Interviewer: The site on this lipocalin-like protein from Chitinophaga mixes charged and polar side chains with aromatic ones, spread over strands and loops. How does a nanobody cover the greasy parts while satisfying the polar groups it buries?

The target is: MKITRALTFLAGIALFAACSKDDDQPPTDVAISGKWNMVAQYRTYTDNGTKDTVHYAVDVNYWIFEPNEGKIFQMKNAQPDTVFYKLIDGNTKVVTAVDDEFIFQADTLSILSLENNQMKLEGNYTTPYQFKVIYQFGK

The starting nanobody is: QVQLVESGGGLVQSGDSLRLSCTASGRSVVNFVLGWYRQAPGKRRELVADIDPDGIKKYADSVKGRFTISRDNTKDTVYLQMNSLKPEDTAVYYCNAFEDETISWYWGKGTQVTVSS

Predicted structure:
Amino acid sequence: MKITRALTFLAGIALFAACSKDDDQPPTDVAISGKWNMVAQYRTYTDNGTKDTVHYAVDVNYWIFEPNEGKIFQMKNAQPDTVFYKLIDGNTKVVTAVDDEFIFQADTLSILSLENNQMKLEGNYTTPYQFKVIYQFGK
Amino acid sequence: QVQLVESGGGLVQSGDSLRLSCTASGRSVVNFVLGWYRQAPGKRRELVADIDPDGIKKYADSVKGRFTISRDNTKDTVYLQMNSLKPEDTAVYYCNAFEDETISWYWGKGTQVTVSS
Repeated sequence: MKITRALTFLAGIALFAACSKDDDQPPTDVAISGKWNMVAQYRTYTDNGTKDTVHYAVDVNYWIFEPNEGKIFQMKNAQPDTVFYKLIDGNTKVVTAVDDEFIFQADTLSILSLENNQMKLEGNYTTPYQFKVIYQFGK
Repeated sequence: QVQLVESGGGLVQSGDSLRLSCTASGRSVVNFVLGWYRQAPGKRRELVADIDPDGIKKYADSVKGRFTISRDNTKDTVYLQMNSLKPEDTAVYYCNAFEDETISWYWGKGTQVTVSS
């Protein structure tokens, strides 16, 4: 009986408080919402190791995540577009597509980071080139 | 926005030829990589051929020597000449344009090619 308060040990709770910060990320579906300016793309062409970086001014390339509709509005160098999106793989990836069944023109982006009003997404592609792109966003 | 419209698909017999065309509208695609992809029933979509702005061509091994890609930038059009067609070439063929500057892909709706034995 006297140890019933075992919990004081909760200690166990303290152990859980030591979780890694990646595992304790705030709800991704909330954190990702809203307008994100793309500030740069970091490109690596994996066939030859060539790298390229493109920087953007505010309001030139941006995405607006609208979670209530499952859509992203994208401004791409003055070319507006809208795609469907969903989060997958325990909210570690964003899938986009032109249709709501995610059949056509689907793209899967890994969420490398999403904190402090900054976001990095990674795409890996095999055509027409074999390359990786890190999309860096800020609010 | 770039829109791509394919044409030239159809039903043909083994050994026949077809020529596919794809015309872009909305914006010029002279600086894009243009290509043809195909998807057969139960298979993933695969590259057939592409051609970059400098005219450098790339082909899938299964079509080398039989298919030829070309482009006419004055018409914003890419072509796929398909010779010596085989039943294994049966698929929906999709036109693609890739804009390197923005890392953006644009797809057509596809045209069916069916090769009977």

Designer: It begins with CDR3 lying against target strands and loops, helped by the other CDRs and the framework. Numbering runs sequentially along each chain, with no antibody scheme. All structures and changes in binding here are computed predictions, unconfirmed by measurement. Each trial makes swaps in the incumbent, the best nanobody so far, and is compared with it.

Interviewer: What comes of R27L/F98S, in CDR1 and CDR3?

Designer: It is predicted to be strongly deleterious. In the incumbent, R27 rests against target Q79, and F98 against target P128, Y129 and F131. The variant has no reliable docked structure. Serine would leave that nonpolar patch poorly covered, but either swap could be responsible.

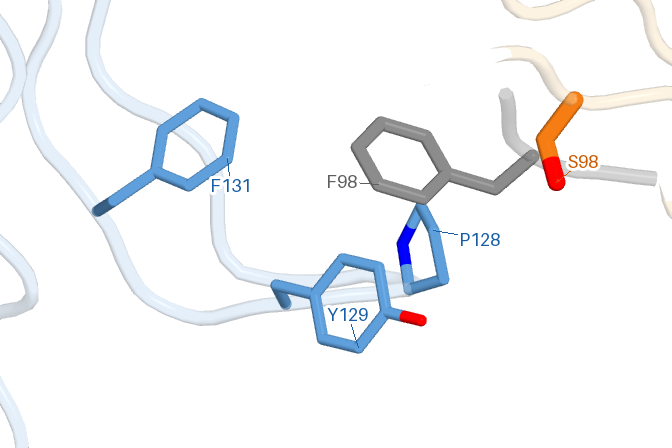
F98S beside target P128, Y129 and F131, with the old side chain gray, the new one orange and target residues blue. Each close-up shows one of several predicted models, with close polar atoms joined by dashes; a bond that most other predictions lack is treated as absent in the text.

Interviewer: And D100N, in CDR3?

Designer: The prediction is neutral, so the incumbent stays. Asparagine keeps the backbone hydrogen bond to target R43 but gives up the salt bridge, suggesting that this charge pair contributes little.

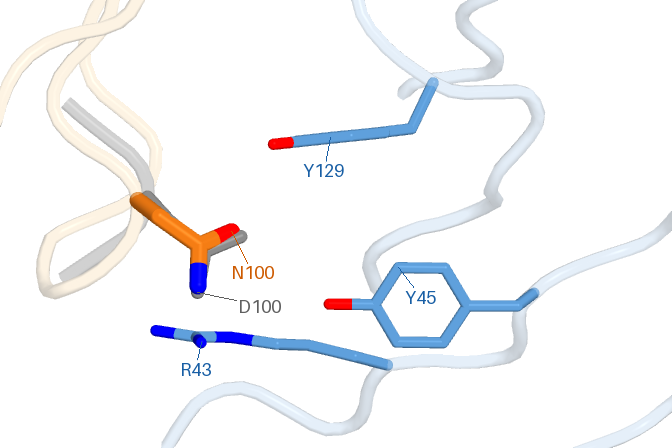
D100N with target R43, Y45 and Y129.

Interviewer: How does K58V fare, in CDR2?

Designer: It scores below the incumbent. The lysine donates a hydrogen bond to the backbone of target P128. Valine is short, has no side-chain donor and makes no lasting contact, which probably explains the loss.

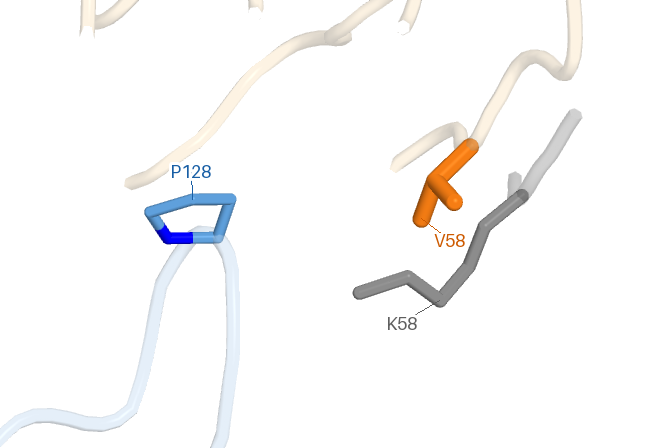
K58V near target P128.

Interviewer: What about D50Y/F98V, in CDR2 and CDR3?

Designer: That pair scores far below the incumbent and cannot be placed reliably. Binder D50 only grazes target P128, so tyrosine might crowd that spot, while valine might underfill the space F98 occupies. Their effects cannot be separated.

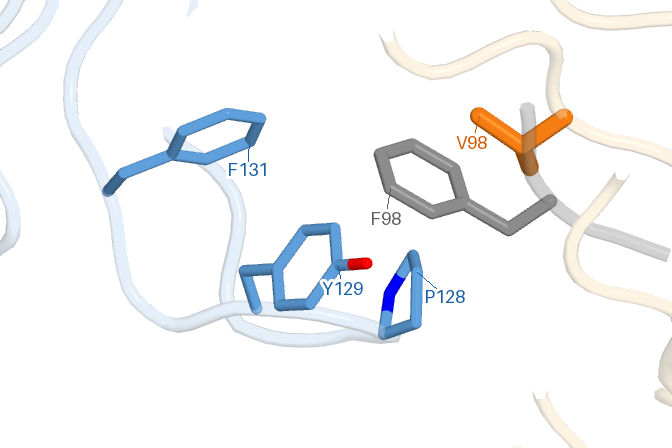
F98V with target P128, Y129 and F131.

Interviewer: Then T102K/I103L, both in CDR3?

Designer: Together they are predicted to be deleterious. Binder 102 trades its contact with target N77 for a backbone hydrogen bond to target Y56. Leucine at 103 still meets target Q41 and R43, but reaches V54 instead of F131 and V133. Leaving those hydrophobic strand residues may be the cost, though the lysine could share the blame.

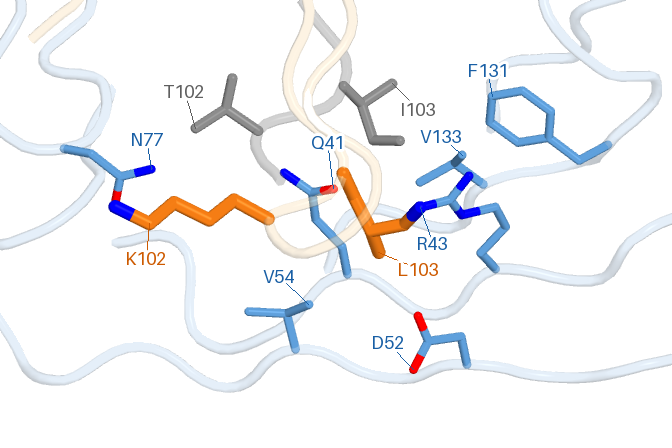
T102K/I103L with target Q41, R43, V54, N77, F131 and V133.

Interviewer: What happens with F98V/E101D?

Designer: The predicted effect is severely deleterious, with no dependable pose. Binder E101 hydrogen-bonds to target R43 through its backbone, which aspartate could in principle also do. That points tentatively to valine at 98, shared with an earlier large drop.

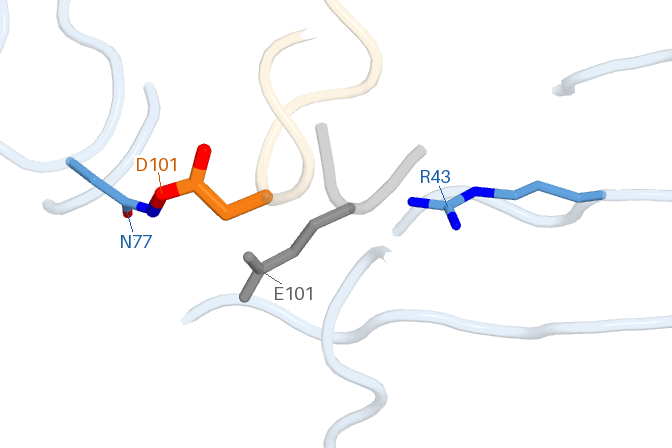
E101D near target R43 and N77.

Interviewer: And F98N/S104T?

Designer: It falls far below the incumbent in score and gives no trustworthy complex. Asparagine offers a polar amide to the target rings that F98 covers. Binder S104, also in CDR3, only brushes target K76, so I suspect the change at 98, without proof.

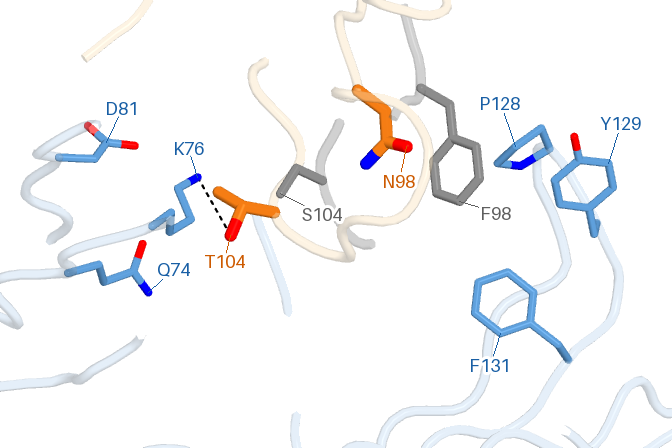
F98N/S104T with target K76, P128, Y129 and F131.

Interviewer: What does F98I do alone?

Designer: It is predicted to be strongly deleterious, again without a settled pose. This time position 98 is isolated, and hydrophobicity is evidently insufficient. Isoleucine, like valine, branches right beside the backbone, which may keep it from fitting against target P128, Y129 and F131.

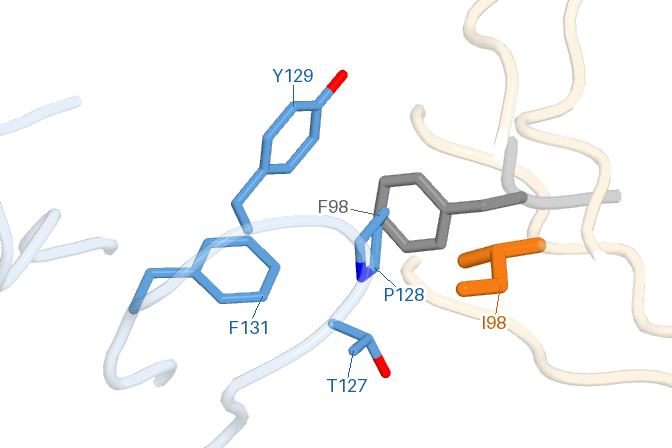
F98I with target T127, P128, Y129 and F131.

Interviewer: How about D50M?

Designer: It comes out neutral in the prediction and is not kept. Methionine lies against target P128 and Y129, and binder R27 gains a hydrogen bond to target Q79. But binder Q1, Y37 and K58 lose theirs to target Q79, T127 and P128, respectively. Gains and losses appear to cancel.

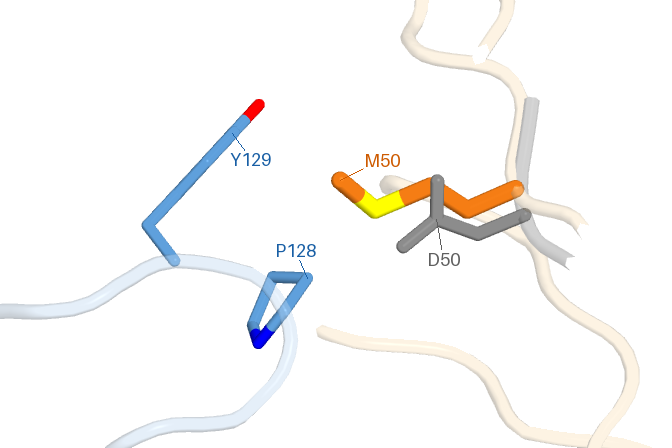
D50M beside target P128 and Y129.

Interviewer: Where does F98W/I103F land?

Designer: It scores about level with the incumbent, which stays. Tryptophan covers the same target patch as F98, while phenylalanine keeps the partners of binder I103 and adds target Y125. Binder W105 loses target T127 and F131 but bonds to K76, amid other shifts. Large nonpolar rings seem tolerated here, at least together.

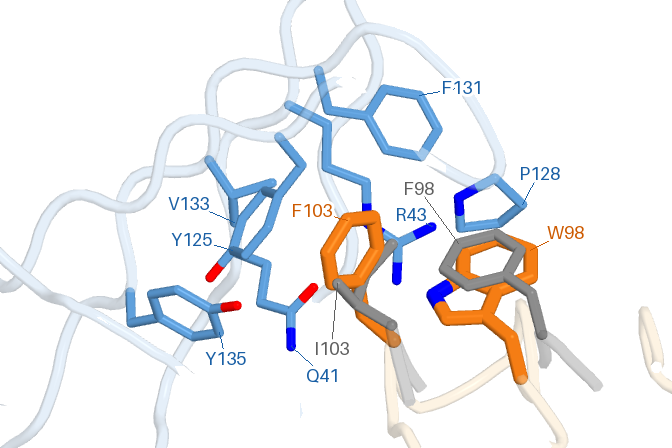
F98W/I103F with target Q41, R43, Y125, P128, F131 and V133.

Interviewer: And F98Y/I103K?

Designer: That is predicted to be heavily deleterious, and no convincing pose emerges. Lysine would put a positive charge beside target R43 and the hydrophobic F131 and V133, a plausible mismatch. Tyrosine adds a hydroxyl that may also be hard to bury, so neither is cleared.

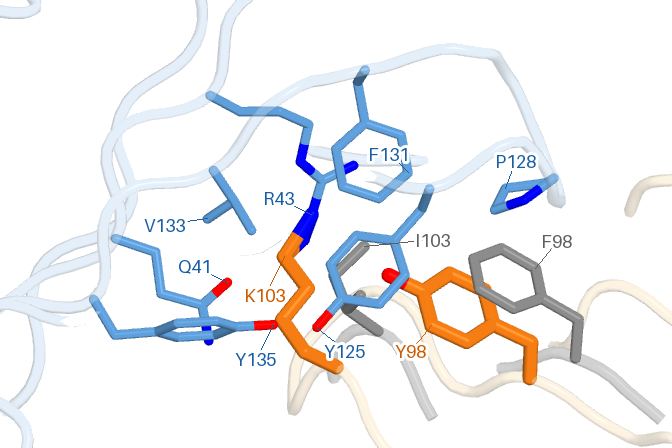
F98Y/I103K with target R43, P128, F131 and V133.

Interviewer: What of K58Y/S104W?

Designer: It scores below the incumbent. Tyrosine at 58 loses the hydrogen bond to target P128, as valine does. Tryptophan at 104 reaches target M38 and K76, and some framework contacts form, but binder D100 lets go of target R43 and binder T102 of target N77. The added surface apparently fails to compensate.

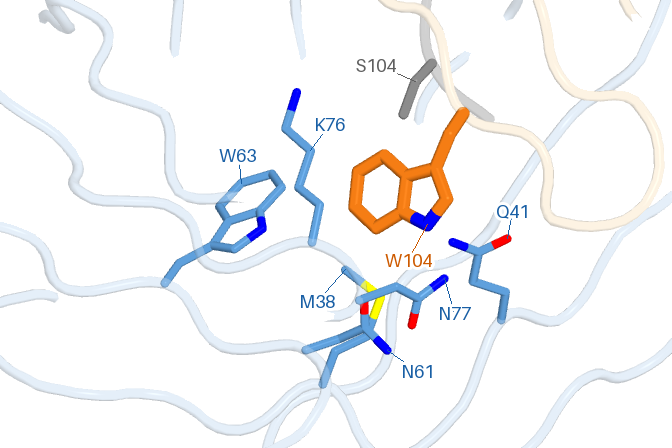
S104W with target M38, N61, W63, K76 and N77.

Interviewer: What is the result for T102P/S104T?

Designer: It is predicted to be beneficial and becomes the incumbent. Proline keeps target N77 and adds Y56, while threonine sits more fully against target K76. The binder's N-terminus and Y37 gain contacts, although the D100 salt bridge and hydrogen bonds from binder E101 and W105 disappear. Proline may stiffen CDR3 in a useful shape, but this trial cannot divide the credit.

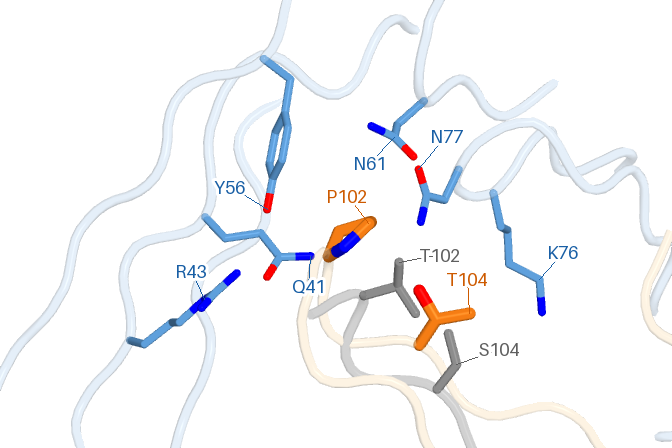
T102P/S104T with target Y56, N61, K76 and N77.

Interviewer: How does D100N behave in this background?

Designer: It is predicted to be neutral again and is left out. Either side chain now only skims target R43, so there is little to lose. Binder Y37 slips off target F104 without evident cost.

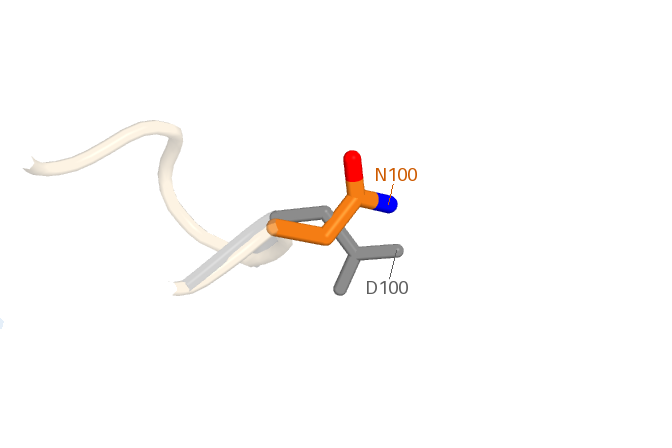
D100N, with no target residue close enough to be drawn.

Interviewer: And T104S, restoring serine?

Designer: It scores above the incumbent and replaces it. Serine has less contact with target K76 than threonine, so the contacts do not explain the gain. The design now differs from the start only by T102P, which credits the earlier improvement to proline.

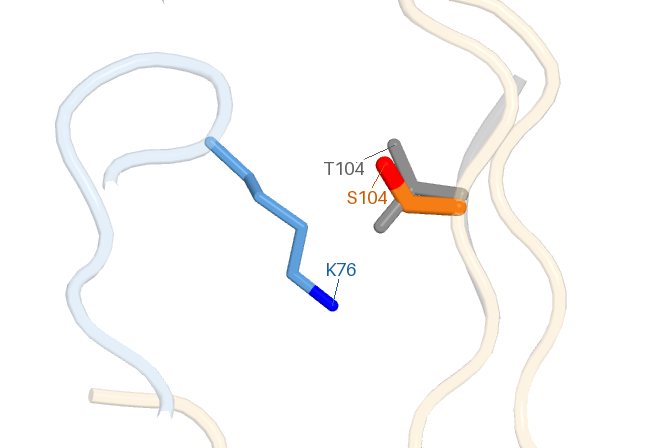
T104S beside target K76.

Interviewer: What follows from I103T/S104R?

Designer: A strongly deleterious change is predicted. Threonine adds side-chain hydrogen bonds to target Q41 and R43 and keeps F131, but exchanges V133 for Y135. Arginine lies along target K76 and bonds to the Q79 backbone. Binder D100 regains its salt bridge, while binder Q39, R45 and E99 lose hydrogen bonds. Reduced hydrophobic cover at 103, or like charges meeting at 104, could outweigh the new polar contacts.

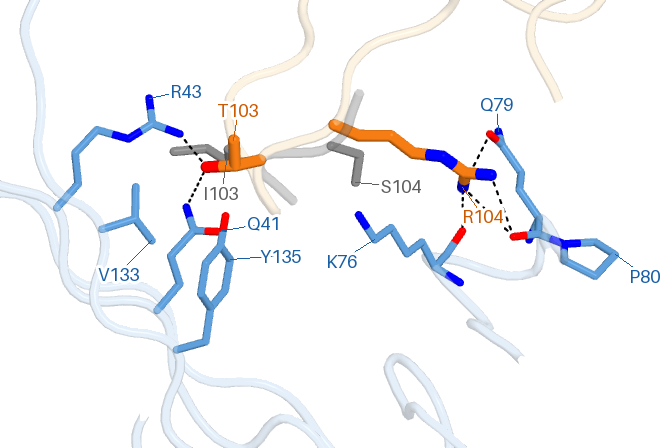
I103T/S104R with target Q41, R43, K76, Q79, V133 and Y135.

Interviewer: What about F98L/S104N?

Designer: The pair is predicted to be beneficial and is carried forward. Leucine retains target P128, Y129 and F131, asparagine settles against target K76, and binder W105 gains target P128. Leucine branches farther from the backbone than isoleucine or valine, perhaps letting it fit as phenylalanine does. Still, neither swap is isolated, and those earlier variants lack P102.

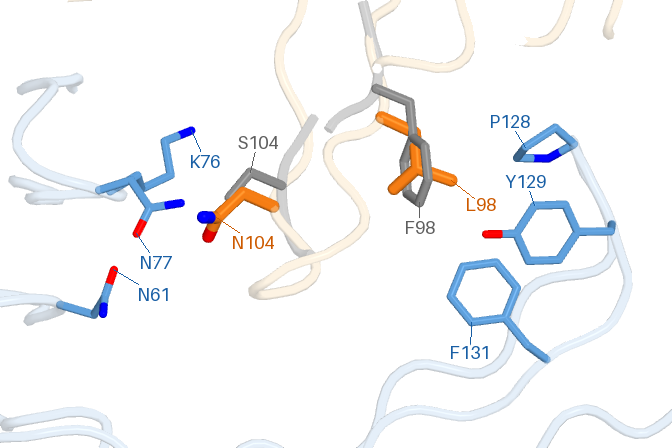
F98L/S104N with target K76, N77, P128, Y129 and F131.

Interviewer: And P102Q?

Designer: It scores far below the incumbent. Glutamine forms a backbone hydrogen bond to target Q41 but abandons Y56 and N77. Binder E101 loses its salt bridge to target R43 and its contact with V54, and binder L98 leaves target F131. Such spreading losses suggest that proline organizes the loop.

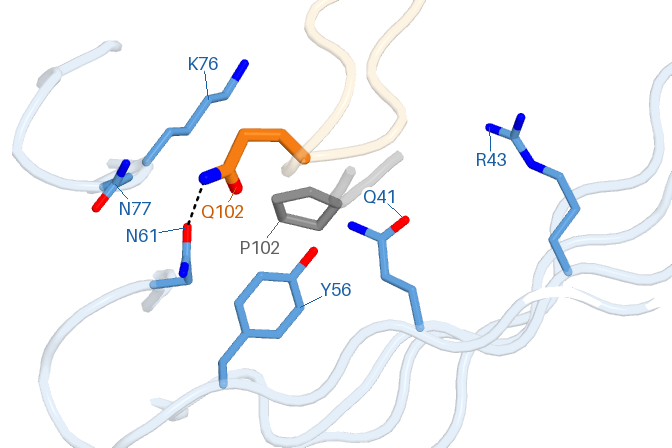
P102Q with target Q41, R43, Y56 and N77.

Interviewer: Which design is best overall?

Designer: The one carrying F98L/T102P/S104N. It scores far above the start, and its interface is modelled with confidence.

Its sequence is: QVQLVESGGGLVQSGDSLRLSCTASGRSVVNFVLGWYRQAPGKRRELVADIDPDGIKKYADSVKGRFTISRDNTKDTVYLQMNSLKPEDTAVYYCNALEDEPINWYWGKGTQVTVSS

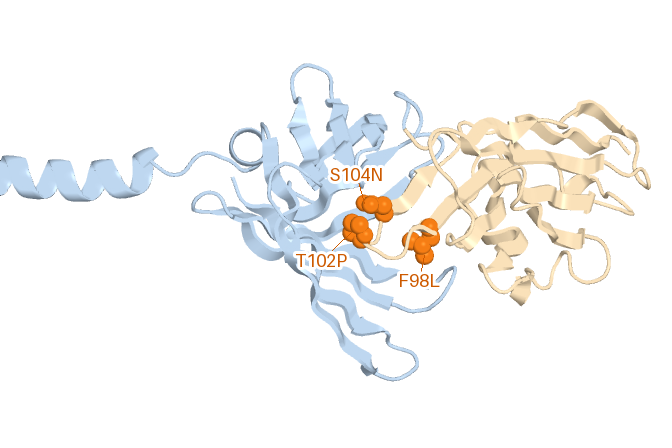
The final complex, with the target pale blue, the binder pale orange and side chains that differ from the start as orange spheres.

Interviewer: What does this target want from a binder?

Designer: The predictions favor a shaped, hydrophobic CDR3 with polar support. Binder 98 should cover target P128, Y129 and F131 with leucine or phenylalanine, or possibly tryptophan. Binder 102 favors proline against target Y56 and N77. Binder 103 suits isoleucine, or perhaps phenylalanine, reaching target F131 and V133. At binder 104, beside target K76, the best designs carry serine or asparagine, and binder 58 favors lysine bonding to the target P128 backbone.

In the final model, binder E101 pairs with target R43, and binder W105 lies against target Y125, P128 and F131. The framework adds Y37 at target T127, and Q39, R45, Y94 and W107 around target F104. These roles are not probed by single swaps, whereas the charge at binder 100 appears dispensable.

The predictions argue against isoleucine at binder 98 and against replacing P102 or K58. With less certainty, because the swaps come in pairs, they also disfavor valine or small polar residues at 98, polar or charged ones at 103, and bulky ones at 104.